We start with an antibody Fv directed at a bacterial pyridoxamine 5'-phosphate oxidase N-terminal domain-containing protein.

The target: MSDLKHRIYAMGKELQLMNVATVSPDNKPRVRYVAGKMDQELNLRFSTHLSSPKIGHLKANPVVSVTLGASHPGSPQWLQVEGRAEIMTSKEEREAFWFDALGAYFKGPDDPVYCIVLIRPTRIELGSIENPQPEVWQ

The starting design: VH: QVQLVQSGAEVKKPGASVKVSCKASGYTSRSDGFHWVRQAPGQGLEWMGRILIVNGDTKYAPRLQDRVTMTRDTSTSTVYMELSSLRSEDTAVYYCARSSSRKSDMDYWGQGTTVTVSS VL: DVVMTQSPLSLPVTLGQPASISCKSSQSVLKFFGKIQFNWFQQRPGQSPRRLIYEASKLDSGVPDRFSGSGSGTDFTLKISRVEAEDVGVYYCMQDRLGIRTFGQGTRLEIK

HC and LC mark the antibody's heavy and light chains, each numbered sequentially. All structures and outcomes here are computational predictions, plausible but not measured by experiment.

The Fv sits on a stretch of helix and loop. HC Arg50 and LC Arg101 form salt bridges with target Asp100, while HC Leu52 and Val54 rest against target Phe99 and Trp98, respectively. HC Asn55 and Ser101 hydrogen-bond to the target's backbone, and LC Phe33 meets its Tyr105.

## Design 1

We begin with HC Arg30Asn + Val54His. The arginine forms salt bridges with target Glu95 and Asp110; the valine lies against Glu95, Trp98 and Pro109. This design ranks far lower than the start, with no reliable placement. Lost charge pairing or crowding by histidine could be responsible.

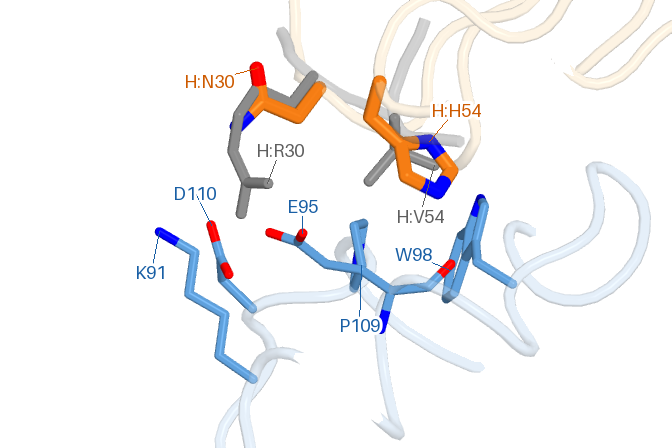
HC Arg30Asn + Val54His, overlaid on the earlier pose, with old side chains gray, new ones orange, and target residues including Glu95, Trp98 and Asp110 blue. The close-ups each come from a single predicted structure, whose polar contacts are dashed; the description keeps to bonds found in a majority of the models.

## Design 2

HC Leu52Tyr + LC Arg101Tyr replaces a leucine touching target Phe99 and Asp100, and an arginine paired with that aspartate. The result is a much poorer predicted binder. Its pose is uncertain, and we cannot separate added bulk from lost charge.

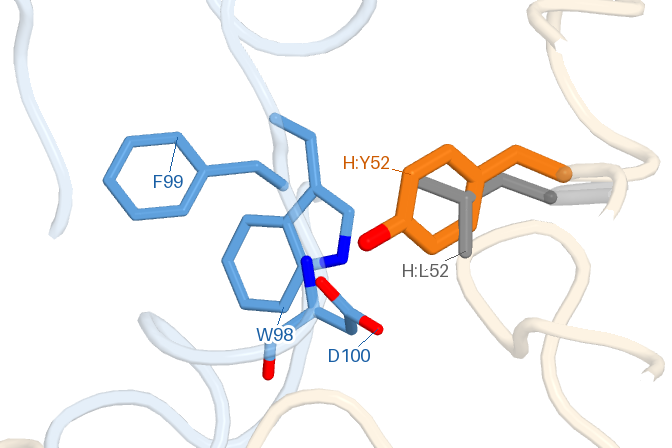
HC Leu52Tyr on the earlier pose, beside target Trp98, Phe99 and Asp100.

## Design 3

Next comes HC Ser101Glu + Arg102Leu. The serine hydrogen-bonds to the backbone of target Lys107, and the arginine grazes Gly103. The modelled interaction gets much weaker, leaving no dependable structure to explain why.

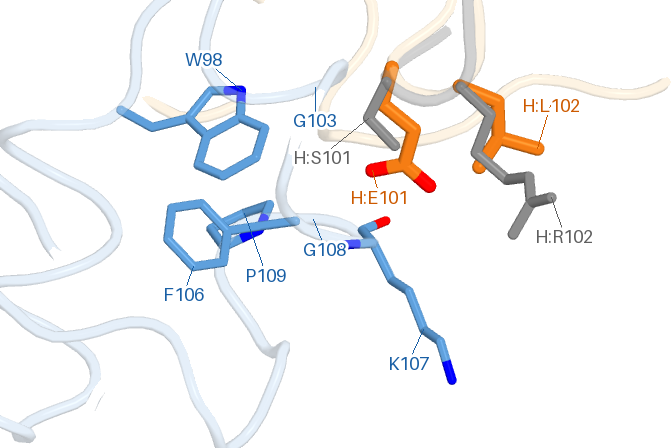
HC Ser101Glu + Arg102Leu near target Gly103 and Lys107.

## Design 4

HC Ser31Gly removes a side chain resting on target Trp98 and Pro109. It ranks higher and becomes the best design so far. Glycine only brushes those residues, while HC Lys103 gains contact with target Ala101. Perhaps the extra room lets the loops settle closer.

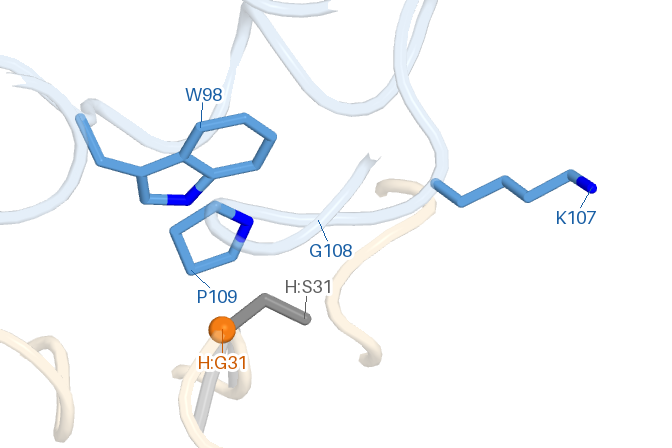
HC Ser31Gly beside target Trp98 and Pro109.

## Design 5

HC Gly31Arg puts a long, charged side chain where glycine skims target Trp98 and Pro109. This is predicted to destabilize the complex severely, and no convincing pose emerges. Glycine, then serine, then arginine: that order suggests space is tight.

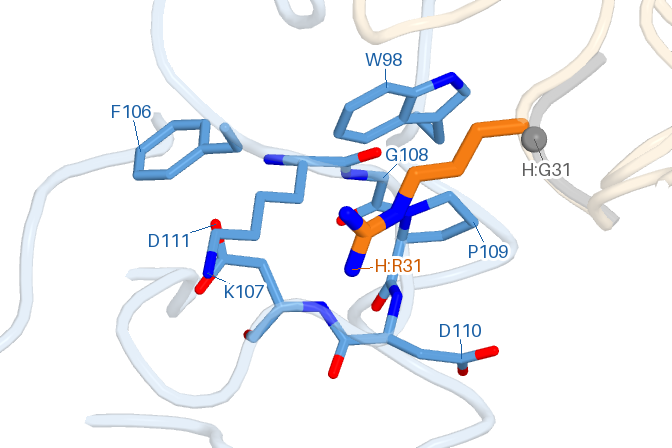
HC Gly31Arg on the earlier pose, near target Trp98, Pro109 and Asp110.

## Design 6

HC Leu52Ala + Ser101Val alters the packing against target Phe99 and Asp100 and removes the hydroxyl near Lys107. It is far inferior by the score. Without a trustworthy pose, either mutation could be responsible.

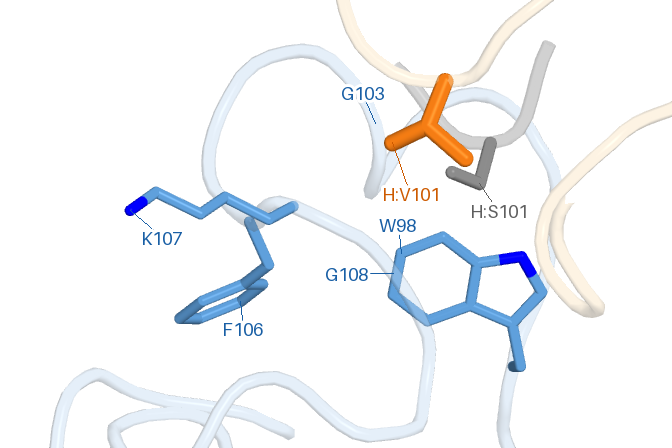
HC Ser101Val near target Trp98 and Lys107.

## Design 7

Now take HC Arg30Lys + LC Phe32Leu + LC Gly99Leu. The arginine pairs with target Glu95 and Asp110 but lies near the like-charged Lys91. The phenylalanine touches target Ala101; the glycine has no stable partner.

This is a better predicted binder, and all three mutations carry forward. HC Lys30 loses the salt bridges and remains near target Lys91. LC Leu32 covers target Ala101 and Ala104, LC Leu99 reaches target Phe99, and HC Arg50 and Lys103 now press against target Asp100. Added packing may outweigh the lost pairing, though no single mutation can take credit.

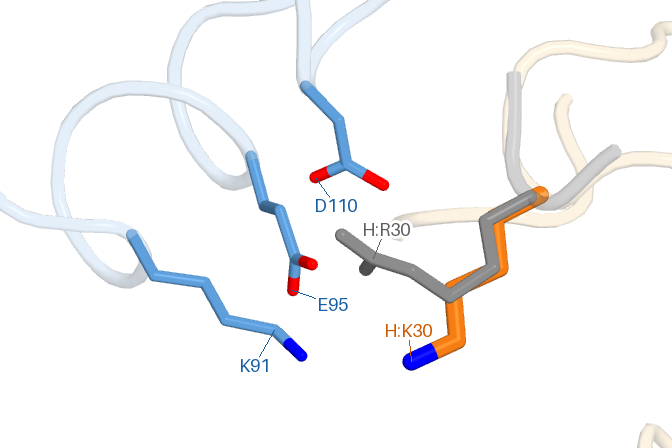
HC Arg30Lys with target Lys91, Glu95 and Asp110.

## Design 8

HC Ser101Arg changes only the serine bonded to target Lys107's backbone. The design ranks far lower. Arginine finds no lasting contact, and its neighbours let go too: HC Arg102 of target Lys107, HC Lys103 of target Asp100 and Ala101. The long side chain probably displaces the loop.

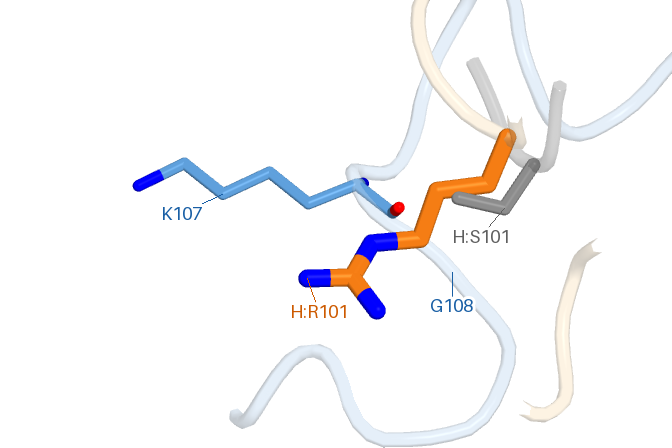
HC Ser101Arg beside target Lys107 and Gly108.

## Design 9

HC Arg50Lys + HC Asn55Pro + LC Arg101Gln replaces the arginines holding target Asp100 and the asparagine bonded to the backbone of Glu95 and Trp98. The modelled interaction becomes far weaker, with no settled pose. Glutamine lacks the charge and proline cannot donate hydrogen bonds, so several losses may combine.

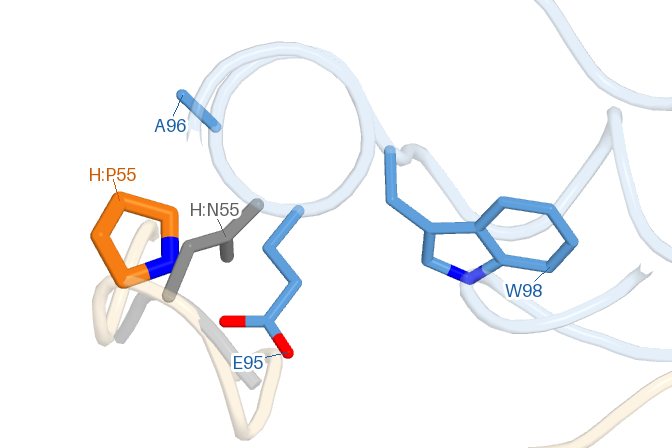
HC Asn55Pro on the earlier pose, with target Glu95, Ala96 and Trp98.

## Design 10

HC Ser101Asn offers target Lys107's backbone an amide in place of a hydroxyl. It is a poorer predicted binder. The hydrogen bond survives, but HC Arg102 and Lys103 lose the same contacts as in design 8. Size apparently matters alongside hydrogen bonding.

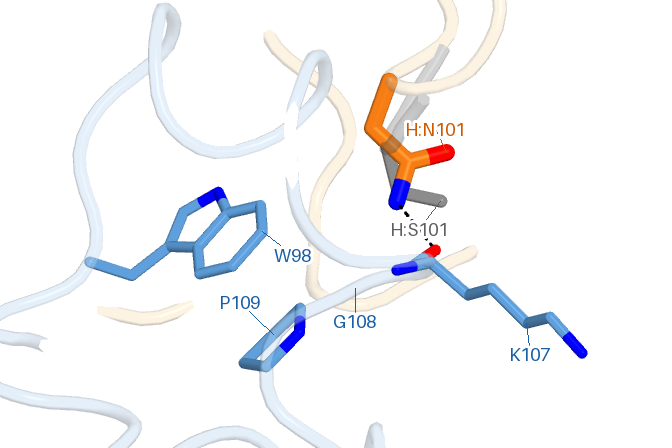
HC Ser101Asn near target Trp98 and Lys107.

## Design 11

Consider HC Leu52Ala + HC Ser101Val + LC Lys31Val. The leucine now spans target Trp98, Phe99 and Asp100, the serine bonds to Lys107, and the light-chain lysine has no regular partner. The combination is far inferior by the score. HC Val101 meets target Trp98, Lys107 and Gly108, but HC Ala52 and LC Val31 hold nothing, HC Lys103 loses its packing, and HC Asp105 approaches the like-charged target Asp100. Valine's contacts seem too little compensation.

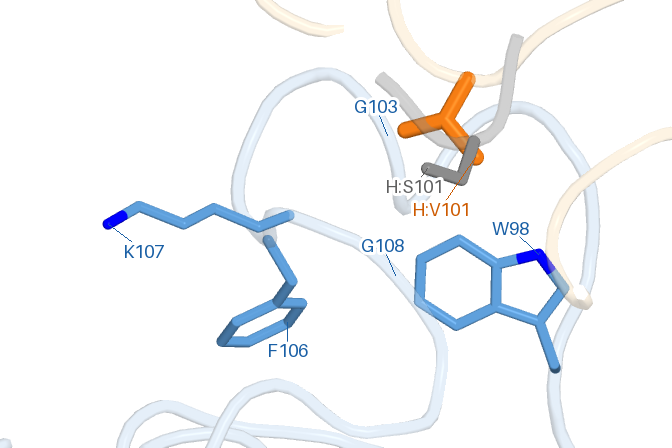
HC Ser101Val with target Trp98, Lys107 and Gly108.

## Design 12

LC Leu59Arg + Arg97Tyr changes two residues with no consistent target contact. It ranks higher and becomes the best design so far. Neither new residue engages the target, and LC Asp96 now lies near target Asp100, a like charge. The contacts do not explain this gain.

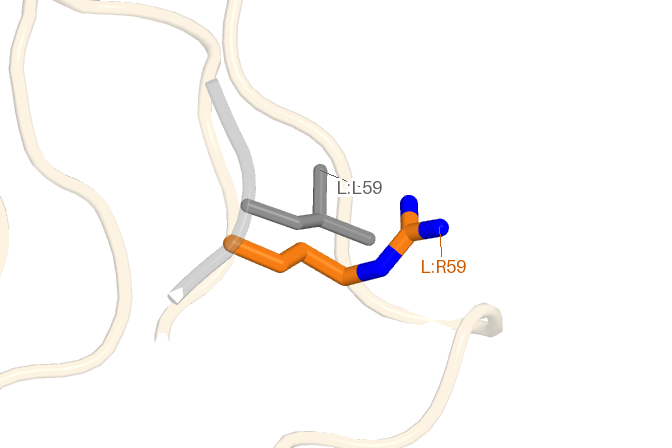
LC Leu59Arg, with no target residue close enough to draw.

## Design 13

HC Ser101Val + LC Gln37Leu + LC Asp96Gln replaces the serine bonded to target Lys107, a noncontacting glutamine, and the aspartate near target Asp100. Together they are predicted to destabilize the complex greatly. Valine packs as in design 11 and LC Gln96 grazes target Asp100, but HC Arg50, Arg102 and Lys103 lose packing. Any relief of repulsion appears outweighed.

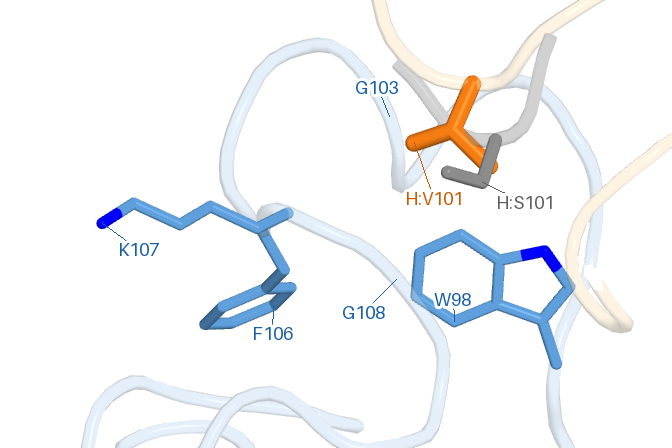
HC Ser101Val beside target Trp98, Lys107 and Gly108.

## Design 14

HC Leu52Ala, alone, shortens the side chain lying across target Trp98, Phe99 and Asp100. The modelled interaction gets much weaker. Alanine just reaches Trp98, and HC Arg50, Arg102 and Lys103 lose packing. New hydrogen bonds, from HC Gly31's backbone to target Trp98 and HC His35 to target Asp100, do not rescue it. Leucine's bulk likely seats the interface.

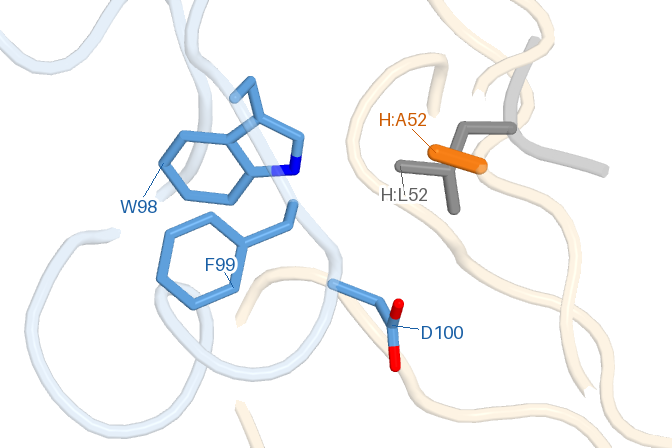
HC Leu52Ala with target Trp98, Phe99 and Asp100.

## Design 15

HC Thr28Ile changes a residue without a persistent target contact. The ranking is essentially unchanged, and the mutation is not kept. Isoleucine also stays clear, while contact with target Pro109 passes from HC Val54 to HC Lys30.

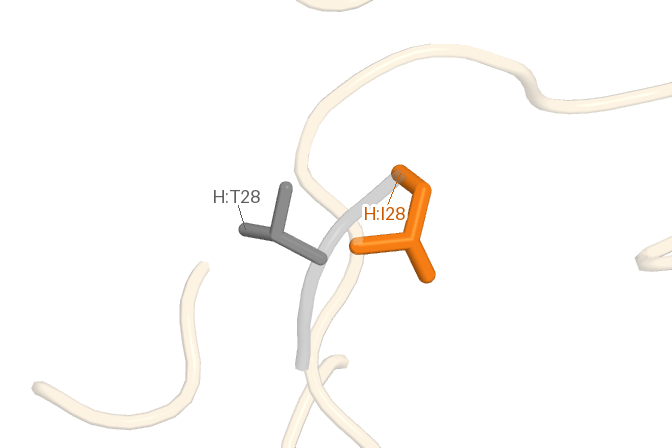
HC Thr28Ile, with no target residue within drawing range.

## Design 16

HC Thr28Ile + Gly33Ala + Ser101Val alters two noncontacting positions and the serine bonded to target Lys107. It ranks lower. Isoleucine stays clear, alanine brushes target Asp100, and valine touches Lys107 without the hydrogen bond. That loss, with reduced packing by HC Lys103 and LC Leu32, may explain the drop.

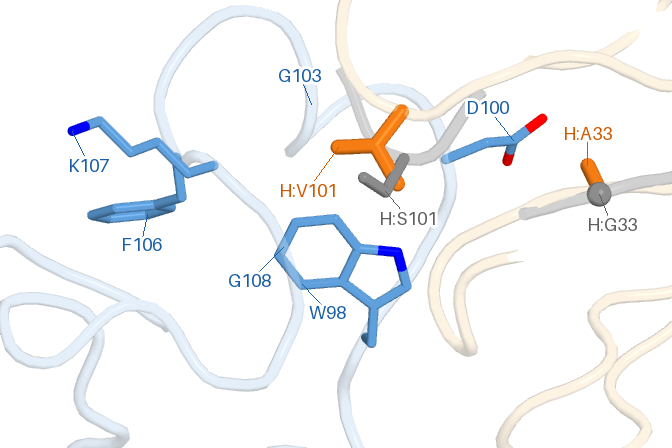
HC Gly33Ala + Ser101Val near target Trp98, Asp100 and Lys107.

## Design 17

HC Leu52Tyr + Arg102Tyr places rings where leucine meets target Trp98, Phe99 and Asp100 and arginine meets Lys107. This is a far poorer predicted binder, with no credible placement. Tyrosine may overfill HC position 52, though it is never tested alone.

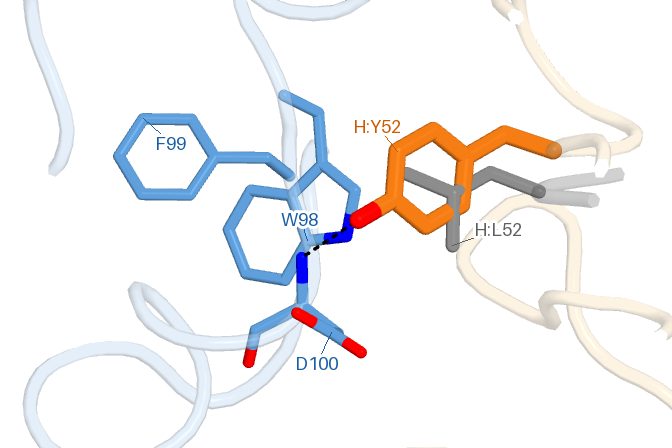
HC Leu52Tyr on the earlier pose, against target Trp98, Phe99 and Asp100.

## What the target wants

The best overall is design 12: VH: QVQLVQSGAEVKKPGASVKVSCKASGYTSKGDGFHWVRQAPGQGLEWMGRILIVNGDTKYAPRLQDRVTMTRDTSTSTVYMELSSLRSEDTAVYYCARSSSRKSDMDYWGQGTTVTVSS VL: DVVMTQSPLSLPVTLGQPASISCKSSQSVLKLFGKIQFNWFQQRPGQSPRRLIYEASKRDSGVPDRFSGSGSGTDFTLKISRVEAEDVGVYYCMQDYLLIRTFGQGTRLEIK

It carries HC Arg30Lys + Ser31Gly and LC Phe32Leu + Leu59Arg + Arg97Tyr + Gly99Leu. It ranks far higher than the start, and its interface is predicted with moderate confidence.

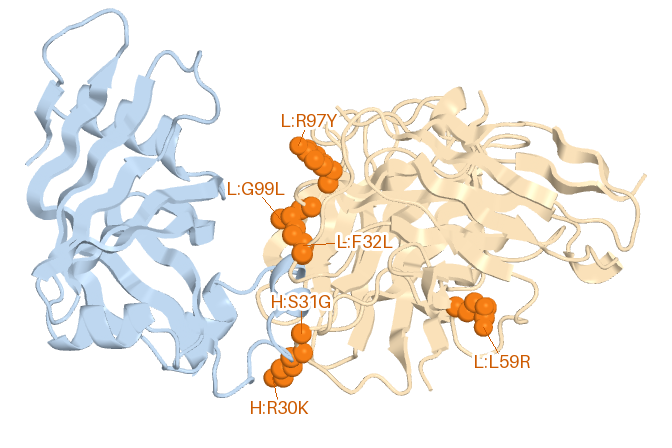
The final complex, with the target pale blue, the binder pale orange, and side chains that differ from the start as orange spheres.

The predictions favor positive charge around target Asp100, supplied by HC Arg50 and LC Arg101, although these are only changed alongside other residues. Beside them, they favor a medium-sized aliphatic side chain, HC Leu52, across target Trp98 and Phe99. HC Val54 extends that packing, and HC Asn55 holds the target's backbone.

Along the target loop from Lys107 to Pro109, small residues fare best: glycine at HC 31 and a hydrogen-bonding serine at HC 101, which seems to keep HC Arg102 and Lys103 in place. On the light chain, Leu32, Phe33 and Lys35 cover the target's Ala101, Ala104 and Tyr105.

The predictions argue most clearly against shrinking HC Leu52 or enlarging HC 31 or 101. Combined mutations also caution against tyrosine at HC 52 and against giving up the salt bridges to target Asp100.